# Shaping a nanobody against a phage terminase small subunit

The target is a P27 family phage terminase small subunit from Coriobacteriia, possibly just one domain of the protein. Its site combines a helical surface, bearing both hydrophobic and charged side chains, with loops that include a proline-rich tail.

Target sequence: MPPTKPPGIARDAFKSAKWDELTQGRNFTMSDMPVLALLVQWYAVVQRCIDDMSDAGGQVAYQNDMGDLKALPQIGIMKQASAEIRQLNKQLGINDEAGRRPPLAARPSSSPS

The binder is a 118-residue nanobody with three binding loops, CDR1 to CDR3.

Starting sequence: EVQLVESGGGLVQPGGSLRLSCAASGYSIRFYDMGWYRQAPGKGREFVAAISWDGDTNYADSVKGRFTISRDNSKNTVYLQMNSLRAEDTAVYYCAALLVTSIDNYYWGQGTQVTVSS

Residues are numbered sequentially along each chain, not by an antibody scheme. All structures and binding changes here are computational predictions, not observations. In each round, a script makes replacements in the working design, the best so far, and the variant is compared with it.

## Round 1

Q: What happens with Asp56 to Asn, Thr57 to Ser and Asn58 to Leu in CDR2, plus Tyr106 to Gly in CDR3?

A: The variant ranks far worse and is dropped. It has no reliable placement on the target. These residues made little or no contact, so lost interactions do not explain the result, although glycine might loosen CDR3.

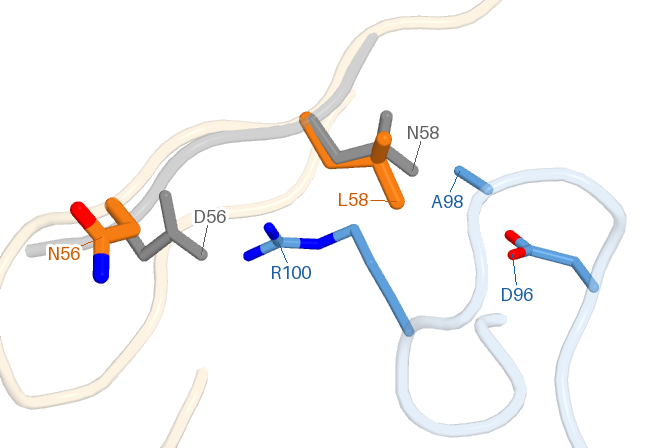
Binder Asn58 to Leu and Asp56 to Asn are overlaid on the earlier pose near target Asp96, Ala98 and Arg100, with old side chains gray, new ones orange and target residues blue. Dashes in these pictures mark polar contacts in a single prediction; a bond that most other predictions lack is treated as absent in the text.

## Round 2

Q: How do Phe31 to Asn in CDR1 and Ile103 to Phe in CDR3 fare?

A: The modelled interface deteriorates sharply, leaving the pose uncertain. Binder Phe31 lies against target Ile50, Met53, Ile75 and Met78, a hydrophobic patch that polar asparagine probably suits poorly. Binder Ile103 fits against target Lys18, Glu21, Leu22 and Tyr43, where a ring may be too bulky. Both originals stay.

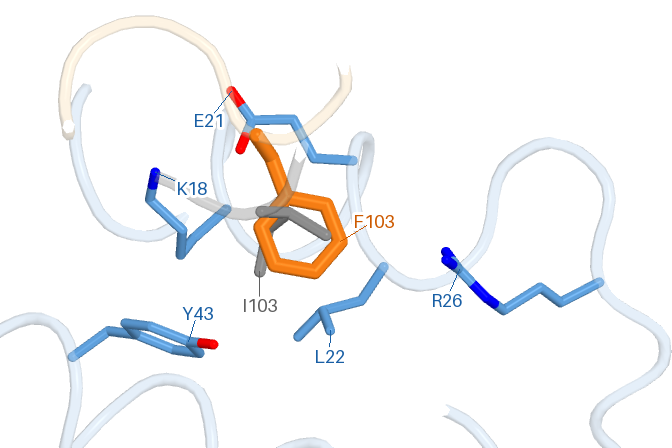
Binder Ile103 to Phe is overlaid on the earlier pose by target Lys18, Glu21, Leu22 and Tyr43.

## Round 3

Q: What about Asp33 to Asn in CDR1 with Ser102 to Thr in CDR3?

A: The pair is expected to reduce affinity greatly and is discarded. Both original residues engage target Arg101, Asp33 through a salt bridge and Ser102 through a backbone hydrogen bond. Removing the charge or adding a branch could disturb this arrangement, but no dependable pose shows which.

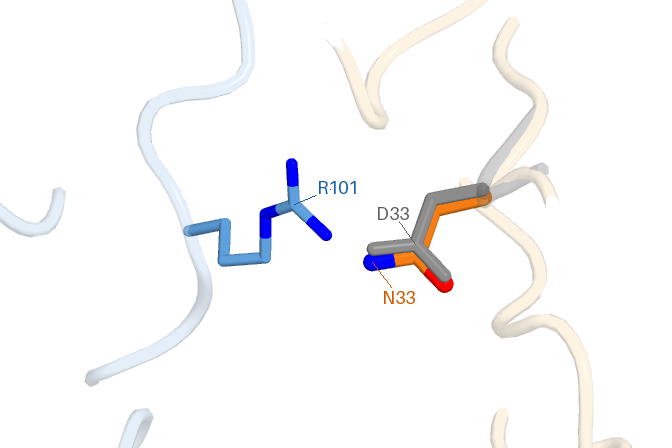
Binder Asp33 to Asn is overlaid on the earlier pose beside target Arg101.

## Round 4

Q: What follows from Asn105 to Val and Tyr106 to Met, both in CDR3?

A: They rank much worse and are not kept. Binder Asn105 hydrogen-bonds to target Arg107, which valine's side chain cannot do, while Tyr106 only grazes the tail. Losing that bond may matter, though the variant's placement is unresolved.

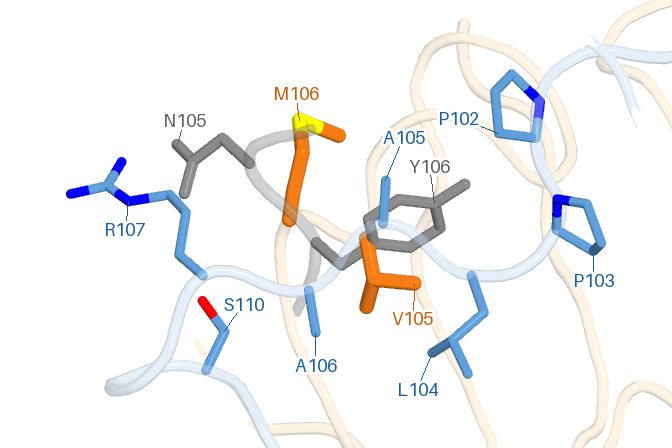
Binder Tyr106 to Met and Asn105 to Val are overlaid on the earlier pose near target Pro103 and Arg107.

## Round 5

Q: How does CDR3 respond to Thr101 to Ser and Asp104 to Pro?

A: The pair is expected to hurt badly and is rejected. Binder Thr101 rests on target Val46 and Gln47 and hydrogen-bonds to Gln47 and Lys18. Serine lacks its methyl group, and proline restricts the backbone at a position with little contact. Either might explain the lack of a credible pose.

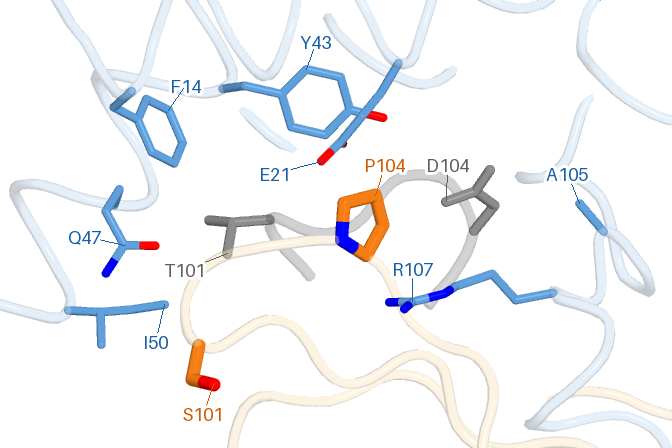
Binder Thr101 to Ser and Asp104 to Pro are overlaid on the earlier pose near target Gln47 and Ala105.

## Round 6

Q: What comes of Asp33 to Glu in CDR1, Ile51 to Trp in CDR2, and Ser102 to Gln and Tyr106 to Leu in CDR3?

A: The modelled interface deteriorates severely, so the starting design stays. Both Asp33 and Ser102, partners of target Arg101, grow longer. Binder Ile51 has no lasting target contact, but tryptophan could strain the nanobody itself. Without a trustworthy pose, the cause remains open.

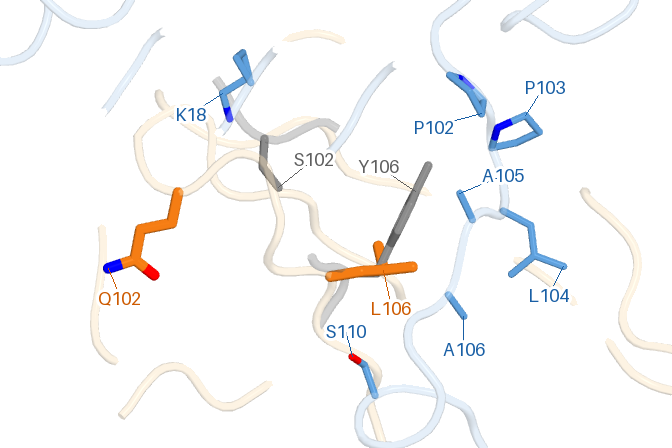
Binder Tyr106 to Leu and Ser102 to Gln are overlaid on the earlier pose near target Lys18, Pro102 and Pro103.

## Round 7

Q: What is the effect of Asp54 to Tyr in CDR2 with Ser102 to Gly in CDR3?

A: The variant ranks far worse and is set aside, its position uncertain. Binder Asp54 sits at the edge of target Lys79 and Arg86, so tyrosine may forfeit a useful charge attraction. Glycine could also make CDR3 too flexible.

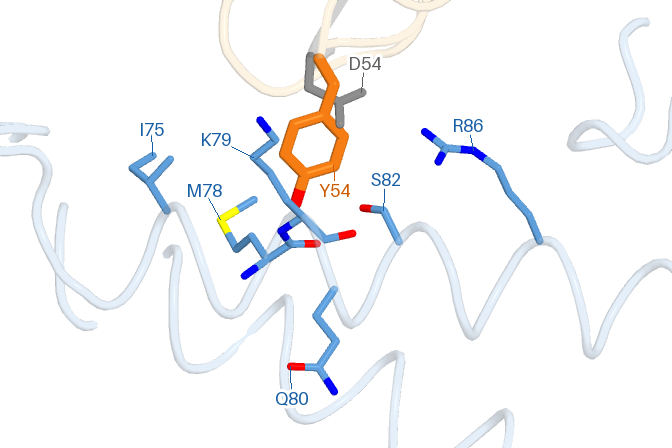
Binder Asp54 to Tyr is overlaid on the earlier pose near target Lys79 and Arg86.

## Round 8

Q: How do Leu98 to Lys and Asp104 to Asn in CDR3 fare?

A: The modelled interface improves, and this becomes the working design. Asp104 only brushed target Ala105, whereas Asn104 hydrogen-bonds to the backbone of target Glu21. An amide can donate such a bond and avoids repelling the glutamate, a plausible advantage.

The pose shifts, and Lys98 gives up leucine's contact with target Arg101. Binder Asp33 loses its salt bridge to that arginine too, so the bridge appears dispensable.

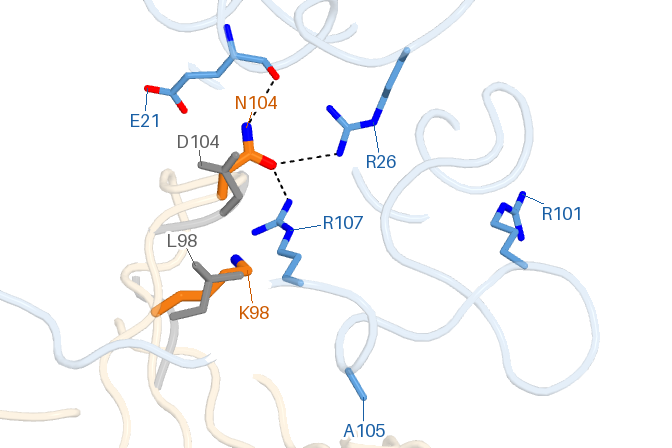
Binder Asp104 to Asn and Leu98 to Lys appear with target Glu21, Arg26 and Arg101.

## Round 9

Q: What about Arg30 to Tyr in CDR1 with Leu99 to His in CDR3?

A: The pair is expected to enhance affinity and is carried forward. Tyr30 settles against target Val60, which arginine only skimmed, and its ring may better suit that nonpolar surface. His99 makes no lasting contact.

As the pose adjusts, binder Ile103 and Asn104 gain backbone hydrogen bonds to target Glu21, while Thr101 loses its Val46 contact and Gln47 hydrogen bond. Neither replacement can be credited alone.

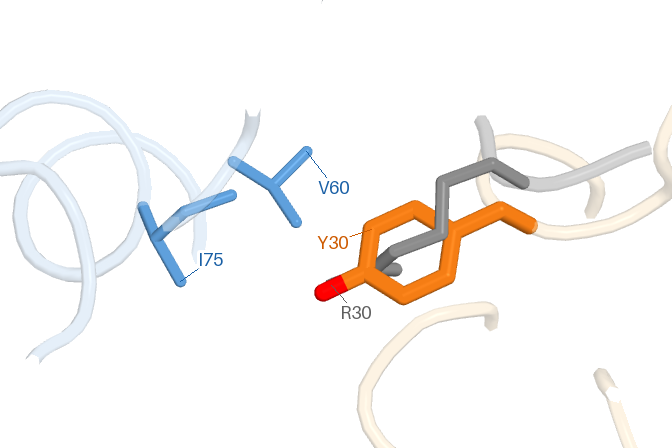
Binder Arg30 to Tyr appears with target Val60 and Ile75.

## Round 10

Q: What follows from Val100 to Lys and Tyr106 to Thr in CDR3?

A: They are expected to hurt greatly and are dropped; no convincing pose emerges. Binder Val100 nestles against target Val46 and Ile50, where burying a charge would probably be costly. Threonine also removes the ring that now rests on target Pro103.

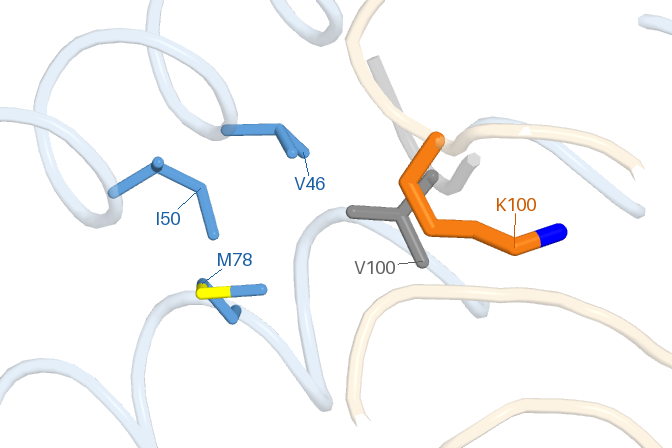
Binder Val100 to Lys is overlaid on the earlier pose by target Val46, Ile50 and Met78.

## Round 11

Q: What happens with Tyr30 to Arg in CDR1 and Ile103 to Leu in CDR3?

A: The variant ranks far worse and is discarded. Leu103 keeps target Glu21 and Leu22 but loses Lys18 and Tyr43, suggesting that isoleucine's shape matters. Arg30 again only skims target Val60. The shifted pose restores binder Thr101's contact with target Val46, but pulls Phe31 off target Val60 and breaks Asp54's salt bridge to target Arg86.

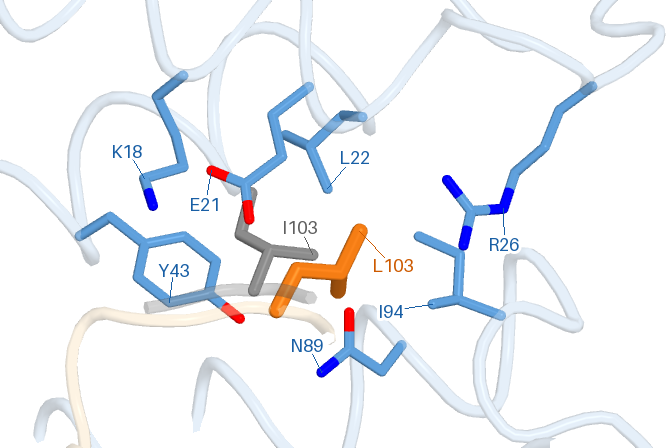
Binder Ile103 to Leu appears with target Lys18, Glu21, Leu22 and Tyr43.

## Round 12

Q: How does Ser52 to Phe in CDR2 fare alongside Thr101 to Ser, Ser102 to Arg and Tyr107 to Val in CDR3?

A: The modelled interface deteriorates greatly, and the working design stands. The nanobody binds in a different predicted pose: Phe52 meets target Asn64, Met66 and Lys70, while Ser101 leaves target Lys18 and Gln47 for Leu72 and Gln74. Arg102 and Val107 find no steady partners. The added bulk may be incompatible with the earlier fit.

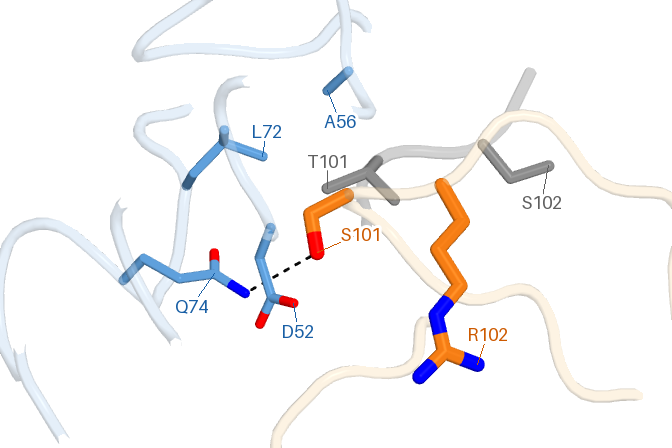
Binder Thr101 to Ser and Ser102 to Arg appear near target Leu72 and Gln74, with the old binder overlaid on the new pose.

## Round 13

Q: What comes of Asp54 to Glu in CDR2 with Lys98 to Ser, Thr101 to His and Asn104 to His in CDR3?

A: The set is expected to reduce affinity sharply and is rejected. It alters binder Asp54's bridge to target Arg86, Thr101's fit against target Gln47, and Asn104's bonds to target Glu21 and Arg26. Larger side chains may misalign these contacts, but the pose is too uncertain to tell.

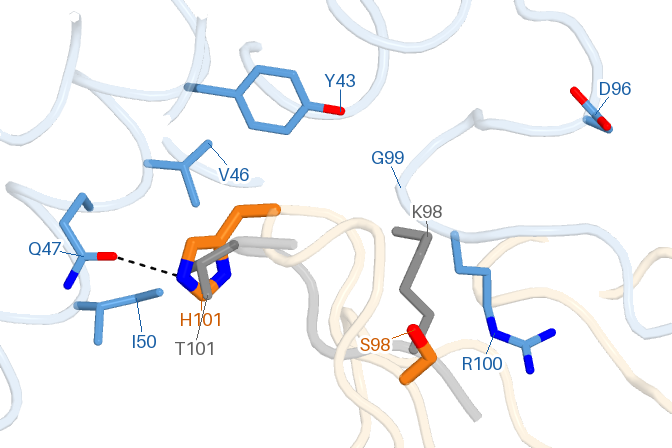
Binder Thr101 to His and Lys98 to Ser appear with target Val46, Gln47 and Asp96.

## Round 14

Q: What is the effect of Phe31 to Leu in CDR1 with Asn104 to Gln in CDR3?

A: The variant ranks much worse and is not kept. In a shifted pose, Leu31 retains only target Ile50, losing Met53, Val60, Ile75 and Met78, so hydrophobicity alone seems insufficient. The longer Gln104 still bonds to target Arg26 and the Glu21 backbone, but loses its packing and its own backbone bond to Glu21.

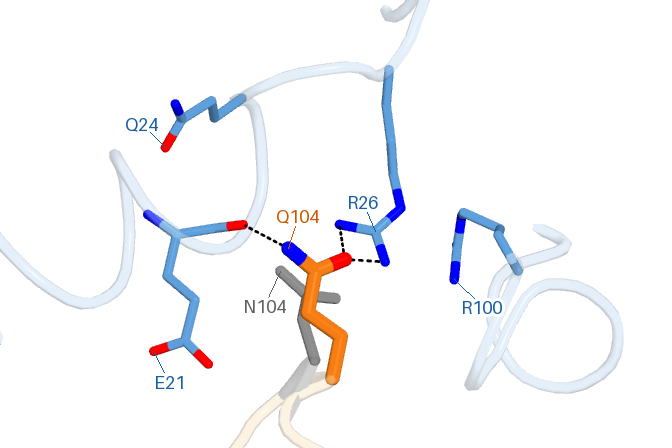
Binder Asn104 to Gln appears near target Glu21 and Arg26, with the old binder overlaid on the new pose.

## Round 15

Q: What about Asp54 to Phe in CDR2 with Asn104 to Ser in CDR3?

A: The pair is expected to hurt and is dropped. Phe54 lies against target Lys79 and Ser82 but cannot bridge to Arg86, and binder Asp56 loses its packing on that arginine. Ser104, perhaps too short, loses target Glu21 and only grazes Arg26. A new contact between binder Trp108 and target Pro102 apparently does not compensate.

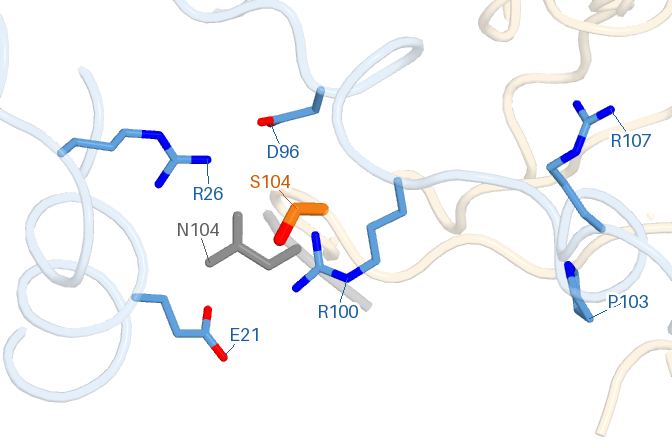
Binder Asn104 to Ser appears with target Glu21 and Arg26.

## Round 16

Q: What happens with Asp56 to Asn, Asn58 to Ser and Tyr59 to Leu in CDR2, plus Tyr106 to Arg in CDR3?

A: The variant ranks better and becomes the working design. Arg106 trades tyrosine's contact with target Pro103 for a salt bridge to target Asp96. Ser58 packs against and hydrogen-bonds to target Glu97, where asparagine had only brushed Ala98. Engaging this acidic pair plausibly helps, though no replacement is isolated.

Asn56 keeps hold of target Arg86 through a hydrogen bond instead of a salt bridge, and Leu59 just skims target Glu97. Asn56 also appeared in round 1, so it is acceptable in at least some settings.

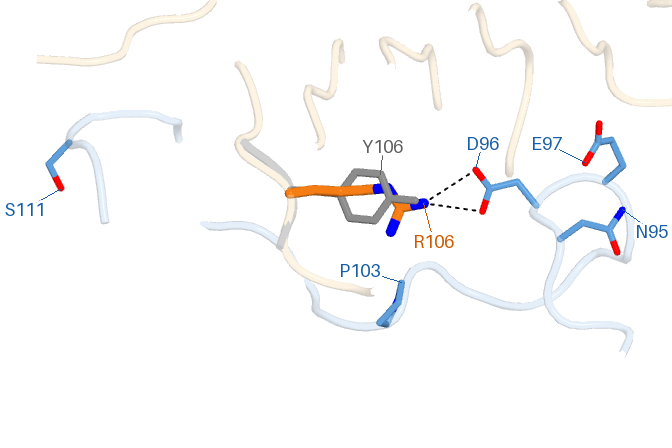
Binder Tyr106 to Arg appears with target Asp96, Glu97 and Pro103.

## Round 17

Q: How do Asp54 to Met in CDR2 and Thr101 to Leu in CDR3 fare?

A: The modelled interface deteriorates sharply, and both are discarded. Leu101 adds contacts with target Phe14, Val46 and Ile50, but Met54 forfeits the salt bridge to target Arg86. The pose shifts, costing framework residues Tyr37 and Phe47 their contacts with target Asp96. Extra hydrophobic contact in one place apparently cannot offset these losses.

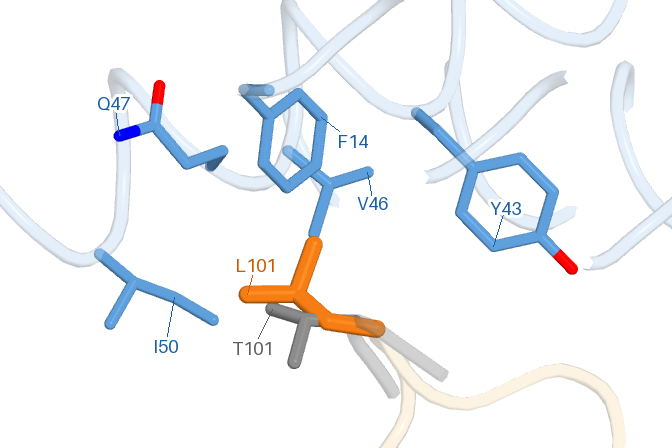
Binder Thr101 to Leu appears with target Phe14, Val46, Gln47 and Ile50.

## Round 18

Q: What follows from Ser58 to Lys in CDR2 and Asn104 to Ser in CDR3?

A: They are expected to reduce affinity greatly and are rejected. Despite its complementary charge, Lys58 fails to hold target Glu97. Ser104 loses target Glu21, Arg26 and Pro103, and the shifted framework lets go of target Asp96. Side-chain length may matter at both positions.

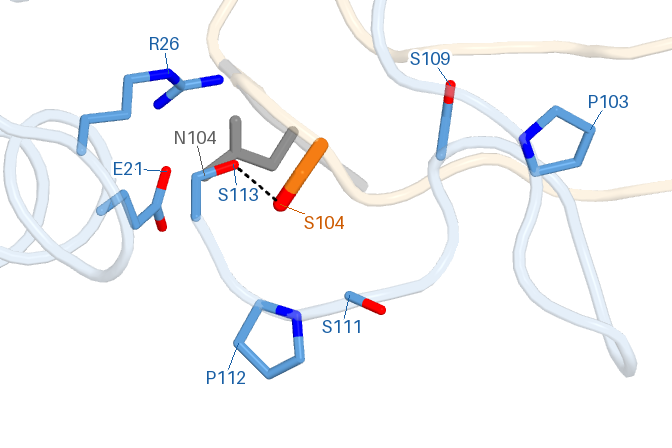
Binder Asn104 to Ser appears with target Glu21, Arg26 and Pro103.

## Round 19

Q: What comes of Tyr30 to Ala and Phe31 to Tyr in CDR1, with Trp53 to Phe and Ser58 to Thr in CDR2?

A: The variant ranks far worse and is dropped. The pose shifts, and Tyr31 loses target Val60 and Ile75, perhaps because its hydroxyl suits the patch poorly. Phe53 lacks the ring nitrogen to hydrogen-bond to target Ser82 and also loses Ile75. Thr58 releases target Glu97. Ala30 makes no steady contact, though Tyr30's was already marginal.

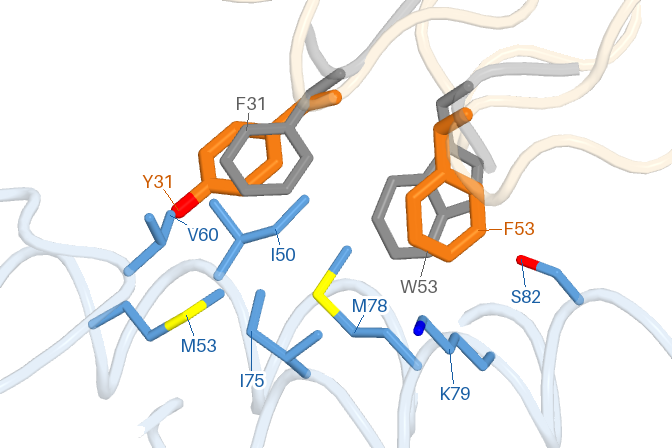
Binder Phe31 to Tyr and Trp53 to Phe appear with target Ile50, Val60, Ile75, Met78 and Ser82.

## The resulting design

The best design is that of round 16, which also carries the replacements of rounds 8 and 9. It ranks far better than the start, and its interface is predicted with confidence.

Final sequence: EVQLVESGGGLVQPGGSLRLSCAASGYSIYFYDMGWYRQAPGKGREFVAAISWDGNTSLADSVKGRFTISRDNSKNTVYLQMNSLRAEDTAVYYCAAKHVTSINNRYWGQGTQVTVSS

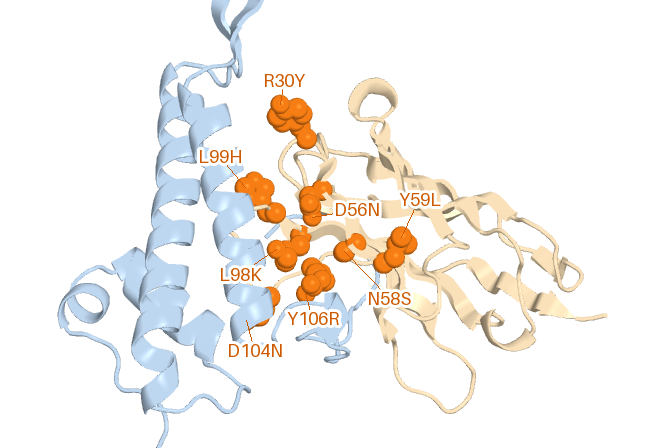
The final complex shows the target in pale blue, the binder in pale orange and the changed side chains as orange spheres.

## What this target wants

Replacements always came in groups, so these preferences are inferences. On the target's helices, the predictions favor close-fitting hydrophobic binder residues: Phe31 on the patch around Ile50 and Met78, Val100 on Val46, and Ile103 against Leu22 and Tyr43. Binder Trp53 adds a large ring that hydrogen-bonds to target Ser82, while compact Thr101 meets target Lys18 and Gln47.

Around these, the predictions favor polar side chains of suitable length. Binder Asn104 bonds to target Glu21 and Arg26, Asp54 and Asn56 hold target Arg86, Ser58 meets target Glu97, and Arg106 bridges to target Asp96. The framework contributes too, with Tyr37 and Phe47 at target Asp96, and the nanobody's N-terminus and Trp108 against the tail.

The predictions argue against polar or charged groups at binder positions 31 and 100, losing the acid at 54, and enlarging Ser58. Even conservative replacements at 31, 103 and 104 appear risky, as does gaining local contacts at the cost of the wider fit.